# Minibinder variants against an SseB N-terminal domain-containing protein

A tryptophan on a β-strand, surrounded by valines and other nonpolar residues, marks the binding site on this SseB protein N-terminal domain-containing protein from Nocardiaceae.

Target sequence: MDIVDSGPLRSEIAAFYSGFGQADVLRAAVRDSLLIVPITSDDRVWTSTVRGVRWMTAFTTLAEYAAFENARGVDADAVYRHHTVRGRWLVDYAEQRPDPTGVLVDIAGARPMAFPPRVDEAEGPAGV

Starting binder, 63 residues in three helices: MRWEDLSPEAKRFIRVFRSGMPSFKEQAEELRRLADESDDPAFRDLLRSFARKAARAAEELAQ

A model of the two together, with the target as the first chain:
């Protein structure tokens, strides 16, 4: 286990930006990572919906999460509600939603990555 | 969820990403389309920033 559980995921995302990524390795890394997920004031996972697809956001570090909240213009003194979850939980949670739900990792950072909804009986992203 | 219940934007995005990671050029194109359909100004800006980062990566990798 690395020093930060999200380290392998961050490395695989960087590999994609450098042209050496492998999709199945990336999908596995998501499932095995600890991810920070924003929580609404009523204790739900924060989402944004675009044309019937619900998007959750997830962050590999507190700095990535802070960048997201800053980009959204939240108050500096606001209480930033968030939970840390295993990526497999988040992916499974997304698959259990009645609406198609995807995950955007580190969307406010230098190397964001999108994981679209799984929507058919064939396997989507590798177990994530 | 059934494929036929998805919006055209969602179908295009999922198709591009489903069988492997698409090129960053394709990602940038799809992210711009997704941003254009977003009603949340802050989220739209984030999607556009993502699209720009994907486009830069595509240019660098196409050398």
């Amino acid at each position: 286990m690395d020093i930060v559980d999200s380290g392998p995921l961050r490395s695989e995302i960087a590999a994609f930006y450098s042209g050496f990524g492998q999709a199945d390795v990336l999908r596995a890394a998501v499932r095995d990572s600890l991810l920070i997920v924003p929580i609404t004031s009523d204790d739900r996972v924060w989402t944004s919906t675009v044309r019937g697809v619900r998007w959750m956001t997830a962050f590999t570090t507190l700095a990535e999460y802070a960048a997201f909240e800053n980009a959204r213009g939240v108050d500096a003194d606001a209480v930033y509600r968030h939970h840390t979850v295993r990526g497999r939980w988040l992916v499974d949670y997304a698959e259990q939603r009645p609406d198609p739900t995807g995950v955007l990792v580190d969307i406010a950072g230098a190397r964001p990555m999108a994981f679209p909804p799984r929507v058919d009986e064939a396997e989507g992203p590798a177990g994530v | 969820m059934r494929w036929e219940d998805l919006s055209p934007e969602a179908k295009r995005f999922i198709r591009v990403f489903r069988s492997g990671m698409p090129s960053f050029k394709e990602q940038a194109e799809e992210l711009r389309r997704l941003a254009d359909e977003s009603d949340d100004p802050a989220f739209r800006d984030l999607l556009r920033s993502f699209a720009r980062k994907a486009a830069r990566a595509a240019e660098e990798l196409a050398q």

All structures and effects described here come from computational prediction, not measurement. Each mutant is compared with the reference, the best design up to that point.

## 1. K53N/L61A

Once K53N/L61A is in the sequence, predicted affinity is far lower. In the reference's third helix, Lys53 hydrogen-bonds to the backbone of target Gly109 and lies along Ala110 and Pro112, while binder Leu61 covers target Ser18 and Gly19. The shorter side chains may not reach these partners, but the mutant cannot be placed reliably on the target.

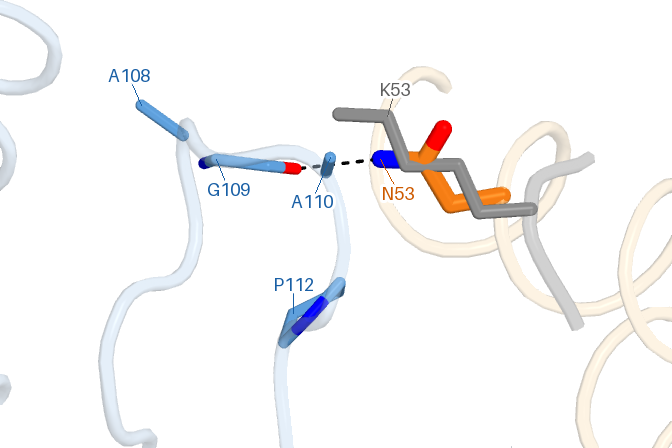
K53N, with the old side chain gray, the new one orange, and target Ala108, Gly109, Ala110 and Pro112 blue. These views use one predicted model apiece and draw its polar contacts as dashes; only those that persist from model to model count as bonds in the text.

## 2. F13M

Assuming the binder acquires F13M, the complex is predicted to be more stable. Phe13, in the first helix, meets only target Trp55, whereas methionine also reaches Val53. Its flexible chain probably fits this nonpolar patch better than a rigid ring, even though binder Leu34 and Phe43 lose contact with Trp55. F13M is carried forward.

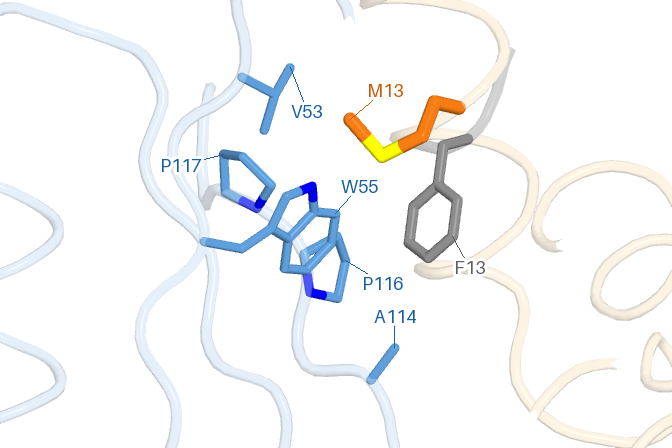
F13M beside target Val53 and Trp55.

## 3. M13F/I14V

If M13F/I14V is applied, binding is expected to go down. The restored Phe13 gives up target Val53, and Val14 only grazes target Pro117, against which isoleucine sits snugly. Mutant 2 suggests that the phenylalanine accounts for at least part of the loss.

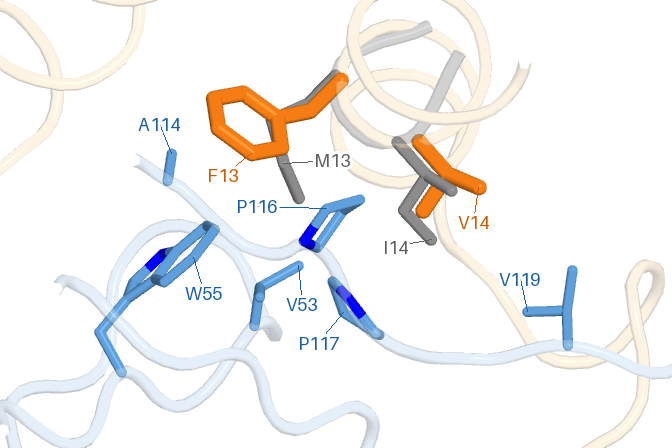
M13F/I14V near target Val53, Trp55, Pro117 and Val119.

## 4. F43D/A57W

With F43D/A57W in the sequence, modelled affinity is much lower. No dependable binding geometry emerges. In the reference's third helix, Phe43 fills a pocket of target Trp46, Ser48, Val50, Leu104 and Ile107, and Ala57 rests against target Tyr17. Aspartate would bury a charge in a mostly nonpolar site, and tryptophan may crowd the tyrosine, so either could be responsible.

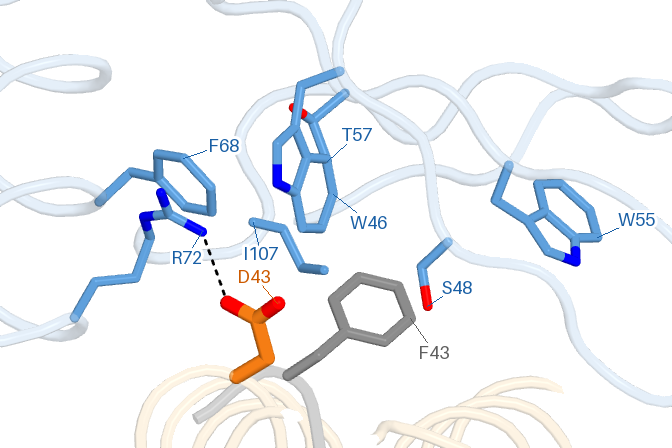
F43D among target Trp46, Ser48, Trp55 and Ile107.

## 5. R2P/F24Y

Assuming the binder takes on R2P/F24Y, the modelled complex is less stable. Binder position 2 only brushes target Val119 with either residue. In the second helix, Phe24 touches target Phe16 and Tyr17; tyrosine adds a hydrogen bond to the Phe16 backbone but loses Tyr17. That may be a poor trade, although an effect of the proline cannot be excluded.

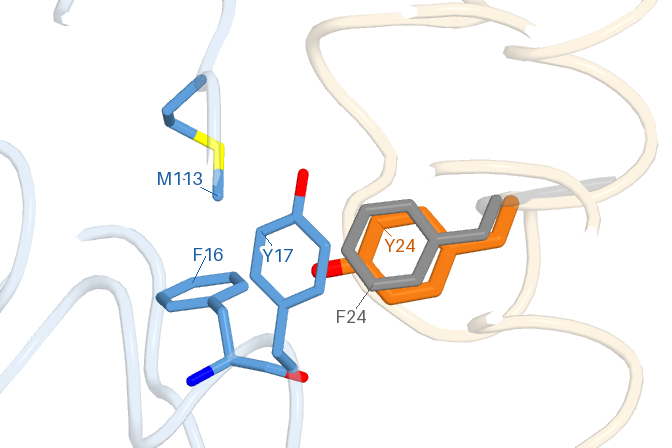
F24Y with target Phe16, Tyr17 and Met113.

## 6. S38K/F50V

If S38K/F50V is applied, predicted binding drops sharply. Phe50, in the third helix, spans target Leu104, Pro112, Met113 and Ala114, while valine reaches just Ile107 and Pro112. In a binder loop, Lys38 gains a hydrogen bond to the backbone of target Thr49 and firmer contact with Val50. The space vacated by the ring plausibly outweighs those gains.

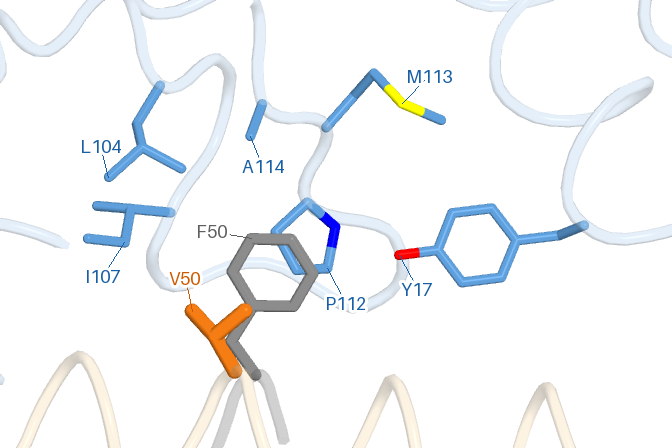
F50V facing target Leu104, Ile107, Pro112, Met113 and Ala114.

## 7. R15V/A42S

Once R15V/A42S is in place, computed affinity is essentially unchanged. Val15, in the first helix, cannot keep arginine's salt bridge to target Glu121, while Ser42 contacts target Arg72 just as alanine does. The bridge seems to contribute little, perhaps because water competes for both charges. Neither mutation is kept.

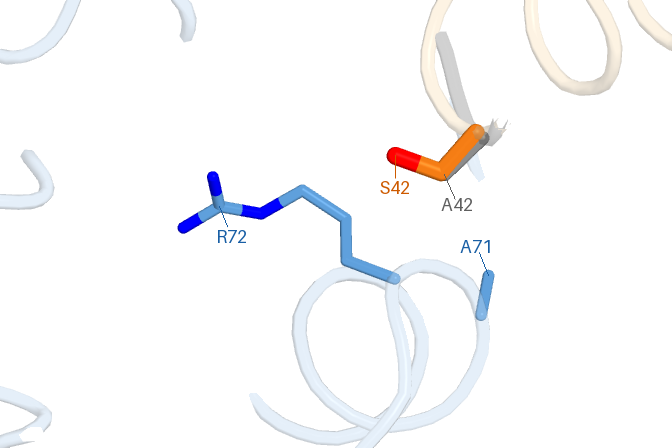
A42S next to target Ala71 and Arg72.

## 8. M21P/L34M

Assuming the binder acquires M21P/L34M, the complex is expected to be more stable. In the second helix, Met34 keeps leucine's contact with target Val50 and exchanges Arg51 for Trp55. Pro21 retains target Phe16 but gives up methionine's contacts with Gly19, Phe20 and Gly21. A stiffer binder loop, a better fit against the tryptophan, or both could explain the gain. Both mutations join the reference.

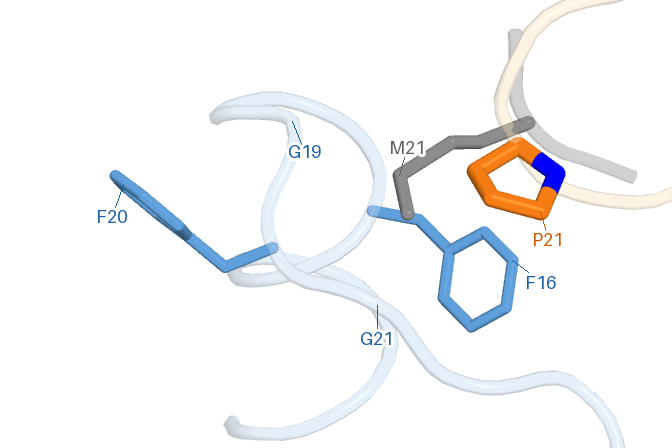
M21P near target Phe16, Gly19, Phe20 and Gly21.

## 9. M13F/F43M

If the binder receives M13F/F43M, modelled binding falls steeply. Phe13 keeps target Trp55 but loses Arg51 and Val53. Met43 holds target Trp46 and Ser48 but no longer reaches Leu104 and Ile107. Phenylalanine is already disfavored at position 13, and an underfilled pocket at position 43 probably adds to the cost.

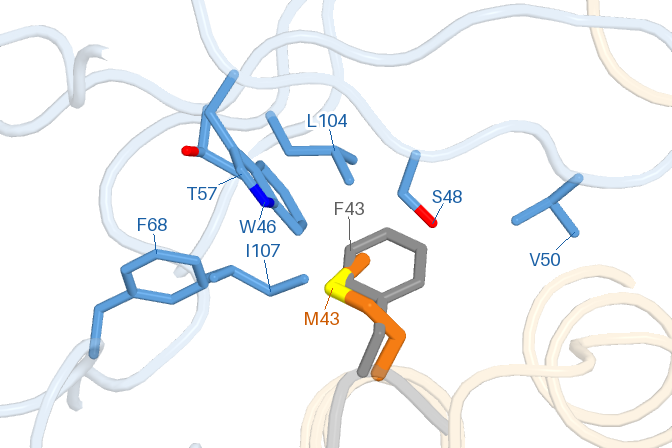
F43M among target Trp46, Ser48, Leu104 and Ile107.

## 10. R2K

Once R2K is in the sequence, predicted affinity is about the same. Both side chains are positive, and both only skim target Val119 from the binder's N-terminal loop, so little changes at the interface. The reference keeps Arg2.

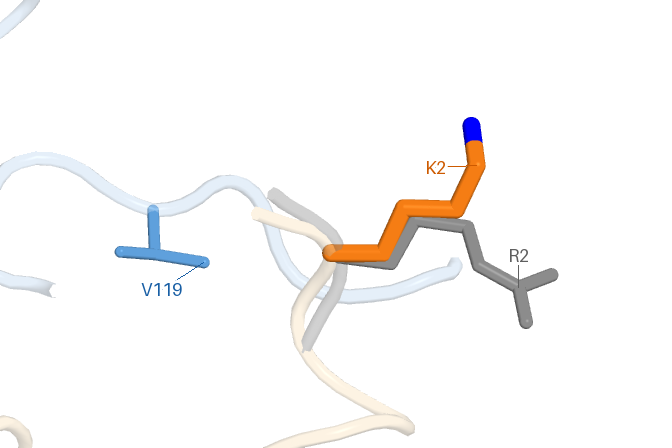
R2K beside target Val119.

## 11. L46I

Assuming the binder takes on L46I, the computed complex is about as stable as before. From the third helix, isoleucine preserves contact with target Phe68, Ala71 and Ile107 while losing Ala108. The patch appears to tolerate a differently branched side chain of equal size. Leu46 stays.

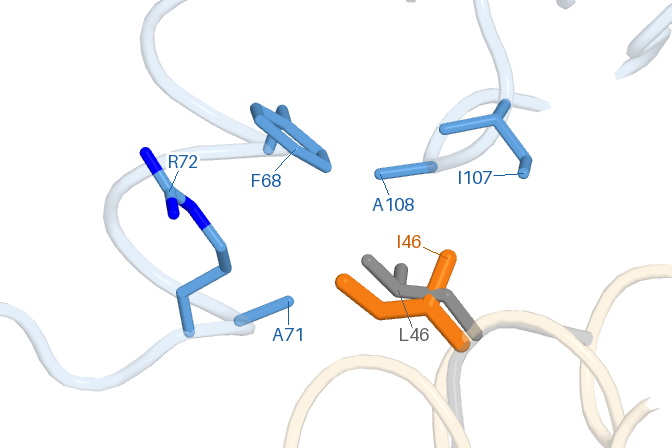
L46I with target Phe68, Ala71, Ile107 and Ala108.

## 12. L46F

If L46F is applied, binding is predicted to stay flat. The ring keeps all of leucine's partners and adds target Arg72, but binder Phe43 loses target Ile107. Together with mutant 11, this suggests that position 46 accepts several hydrophobic shapes without rewarding extra bulk. The reference is unchanged.

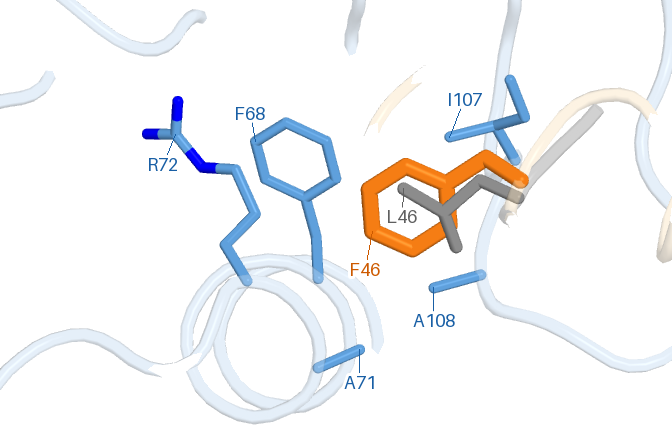
L46F with target Phe68, Ala71, Arg72, Ile107 and Ala108.

## 13. F50Y/L61K

With F50Y/L61K in the sequence, expected affinity is roughly unchanged. Tyr50 retains phenylalanine's contacts and adds a hydrogen bond to the backbone of target Ala114. Lys61, near the binder's C-terminus, lets go of target Ser18 and Gly19 and finds no lasting partner. The effects may cancel, or both may be small. Neither mutation is retained.

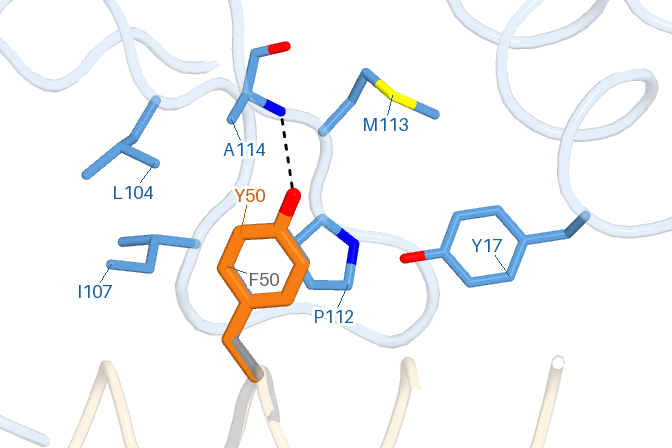
F50Y facing target Leu104, Pro112, Met113 and Ala114.

## 14. E37D/K53W

Assuming the binder acquires E37D/K53W, the predicted complex is more stable. Asp37, in the second helix, maintains the salt bridge to target Arg51. Trp53, like lysine, hydrogen-bonds to the backbone of target Gly109 and lies against Ala110 and Pro112. The unchanged partners do not explain the gain, though a broad indole may cover this loop better, or a shorter acid may be easier to immobilize. Both mutations are carried forward.

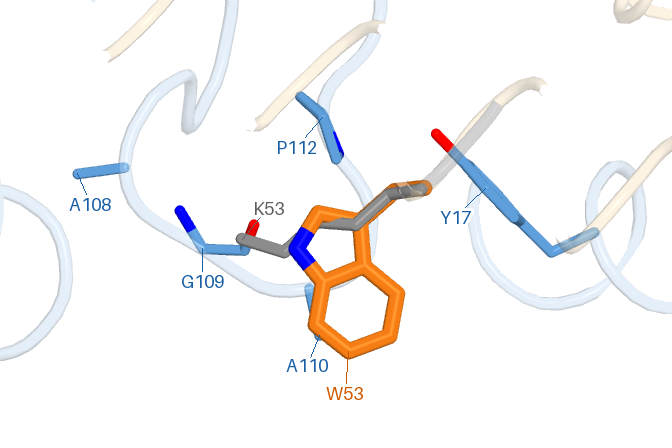
K53W against target Gly109, Ala110 and Pro112.

## 15. W3Y/M34A

If W3Y/M34A is applied, computed binding goes down. Ala34 keeps target Val50 but cannot reach Trp55. In the binder's N-terminal loop, Tyr3 stays on target Val119, trades Glu121 for Glu123 and forms a backbone hydrogen bond with Asp120. Binder Phe17 also loses Trp55, so poorer coverage of that ring is a plausible cause, though the mutations are not separated.

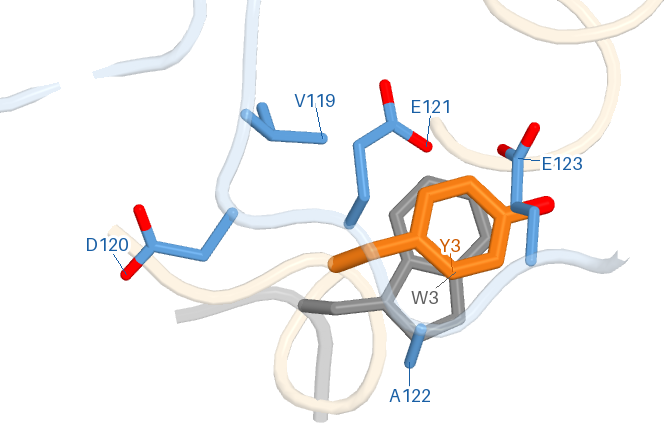
W3Y along target Val119, Asp120, Glu121 and Glu123.

## 16. A10I/I14F

Once A10I/I14F is in the sequence, affinity is predicted to be far lower. The mutant has no trustworthy placement on the target. In the reference's first helix, Ala10 lightly touches target Arg51 and Val53, and Ile14 nestles against target Val53 and Pro117. Enlarging both side chains may keep the helix from settling onto this surface.

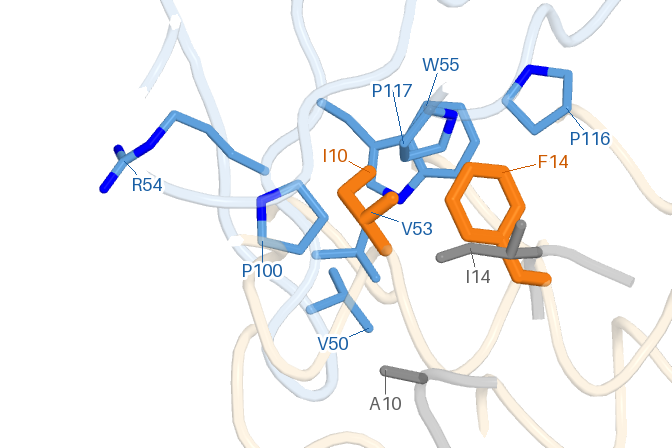
A10I/I14F laid onto the reference's pose, near target Val53, Trp55, Pro100 and Pro117.

## The best design and what the target favors

The best design is mutant 14, which carries F13M/M21P/L34M/E37D/K53W and is predicted to bind far better than the start.

Final sequence: MRWEDLSPEAKRMIRVFRSGPPSFKEQAEELRRMADDSDDPAFRDLLRSFARWAARAAEELAQ

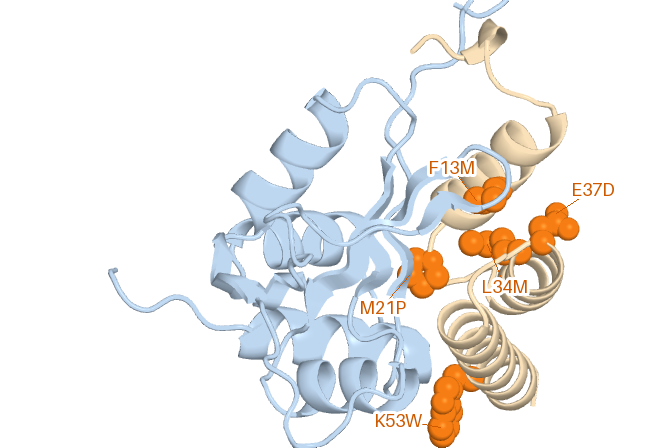
The whole final complex, with the target pale blue, the binder pale orange and side chains that differ from the start as orange spheres.

The predictions favor a largely hydrophobic binder face. Around target Val50, Val53 and Trp55, they prefer flexible methionine at binder position 13 and, less certainly, 34, alongside Ile14 and Phe17. The third helix does best with aromatics: Phe43 in the pocket by target Trp46, phenylalanine or tyrosine at 50, and Trp53 over the target's Gly109 loop. Binder Pro21 and Phe24 cover target Phe16, and an acid at 37 pairs with target Arg51. Position 46 accepts leucine, isoleucine or phenylalanine.

The predictions disfavor phenylalanine at binder position 13. With the caution that the evidence comes from paired mutations, they also argue against aspartate or methionine at 43, small side chains at 34, 50 or 53, tyrosine at 24, and added bulk at 10 and 14.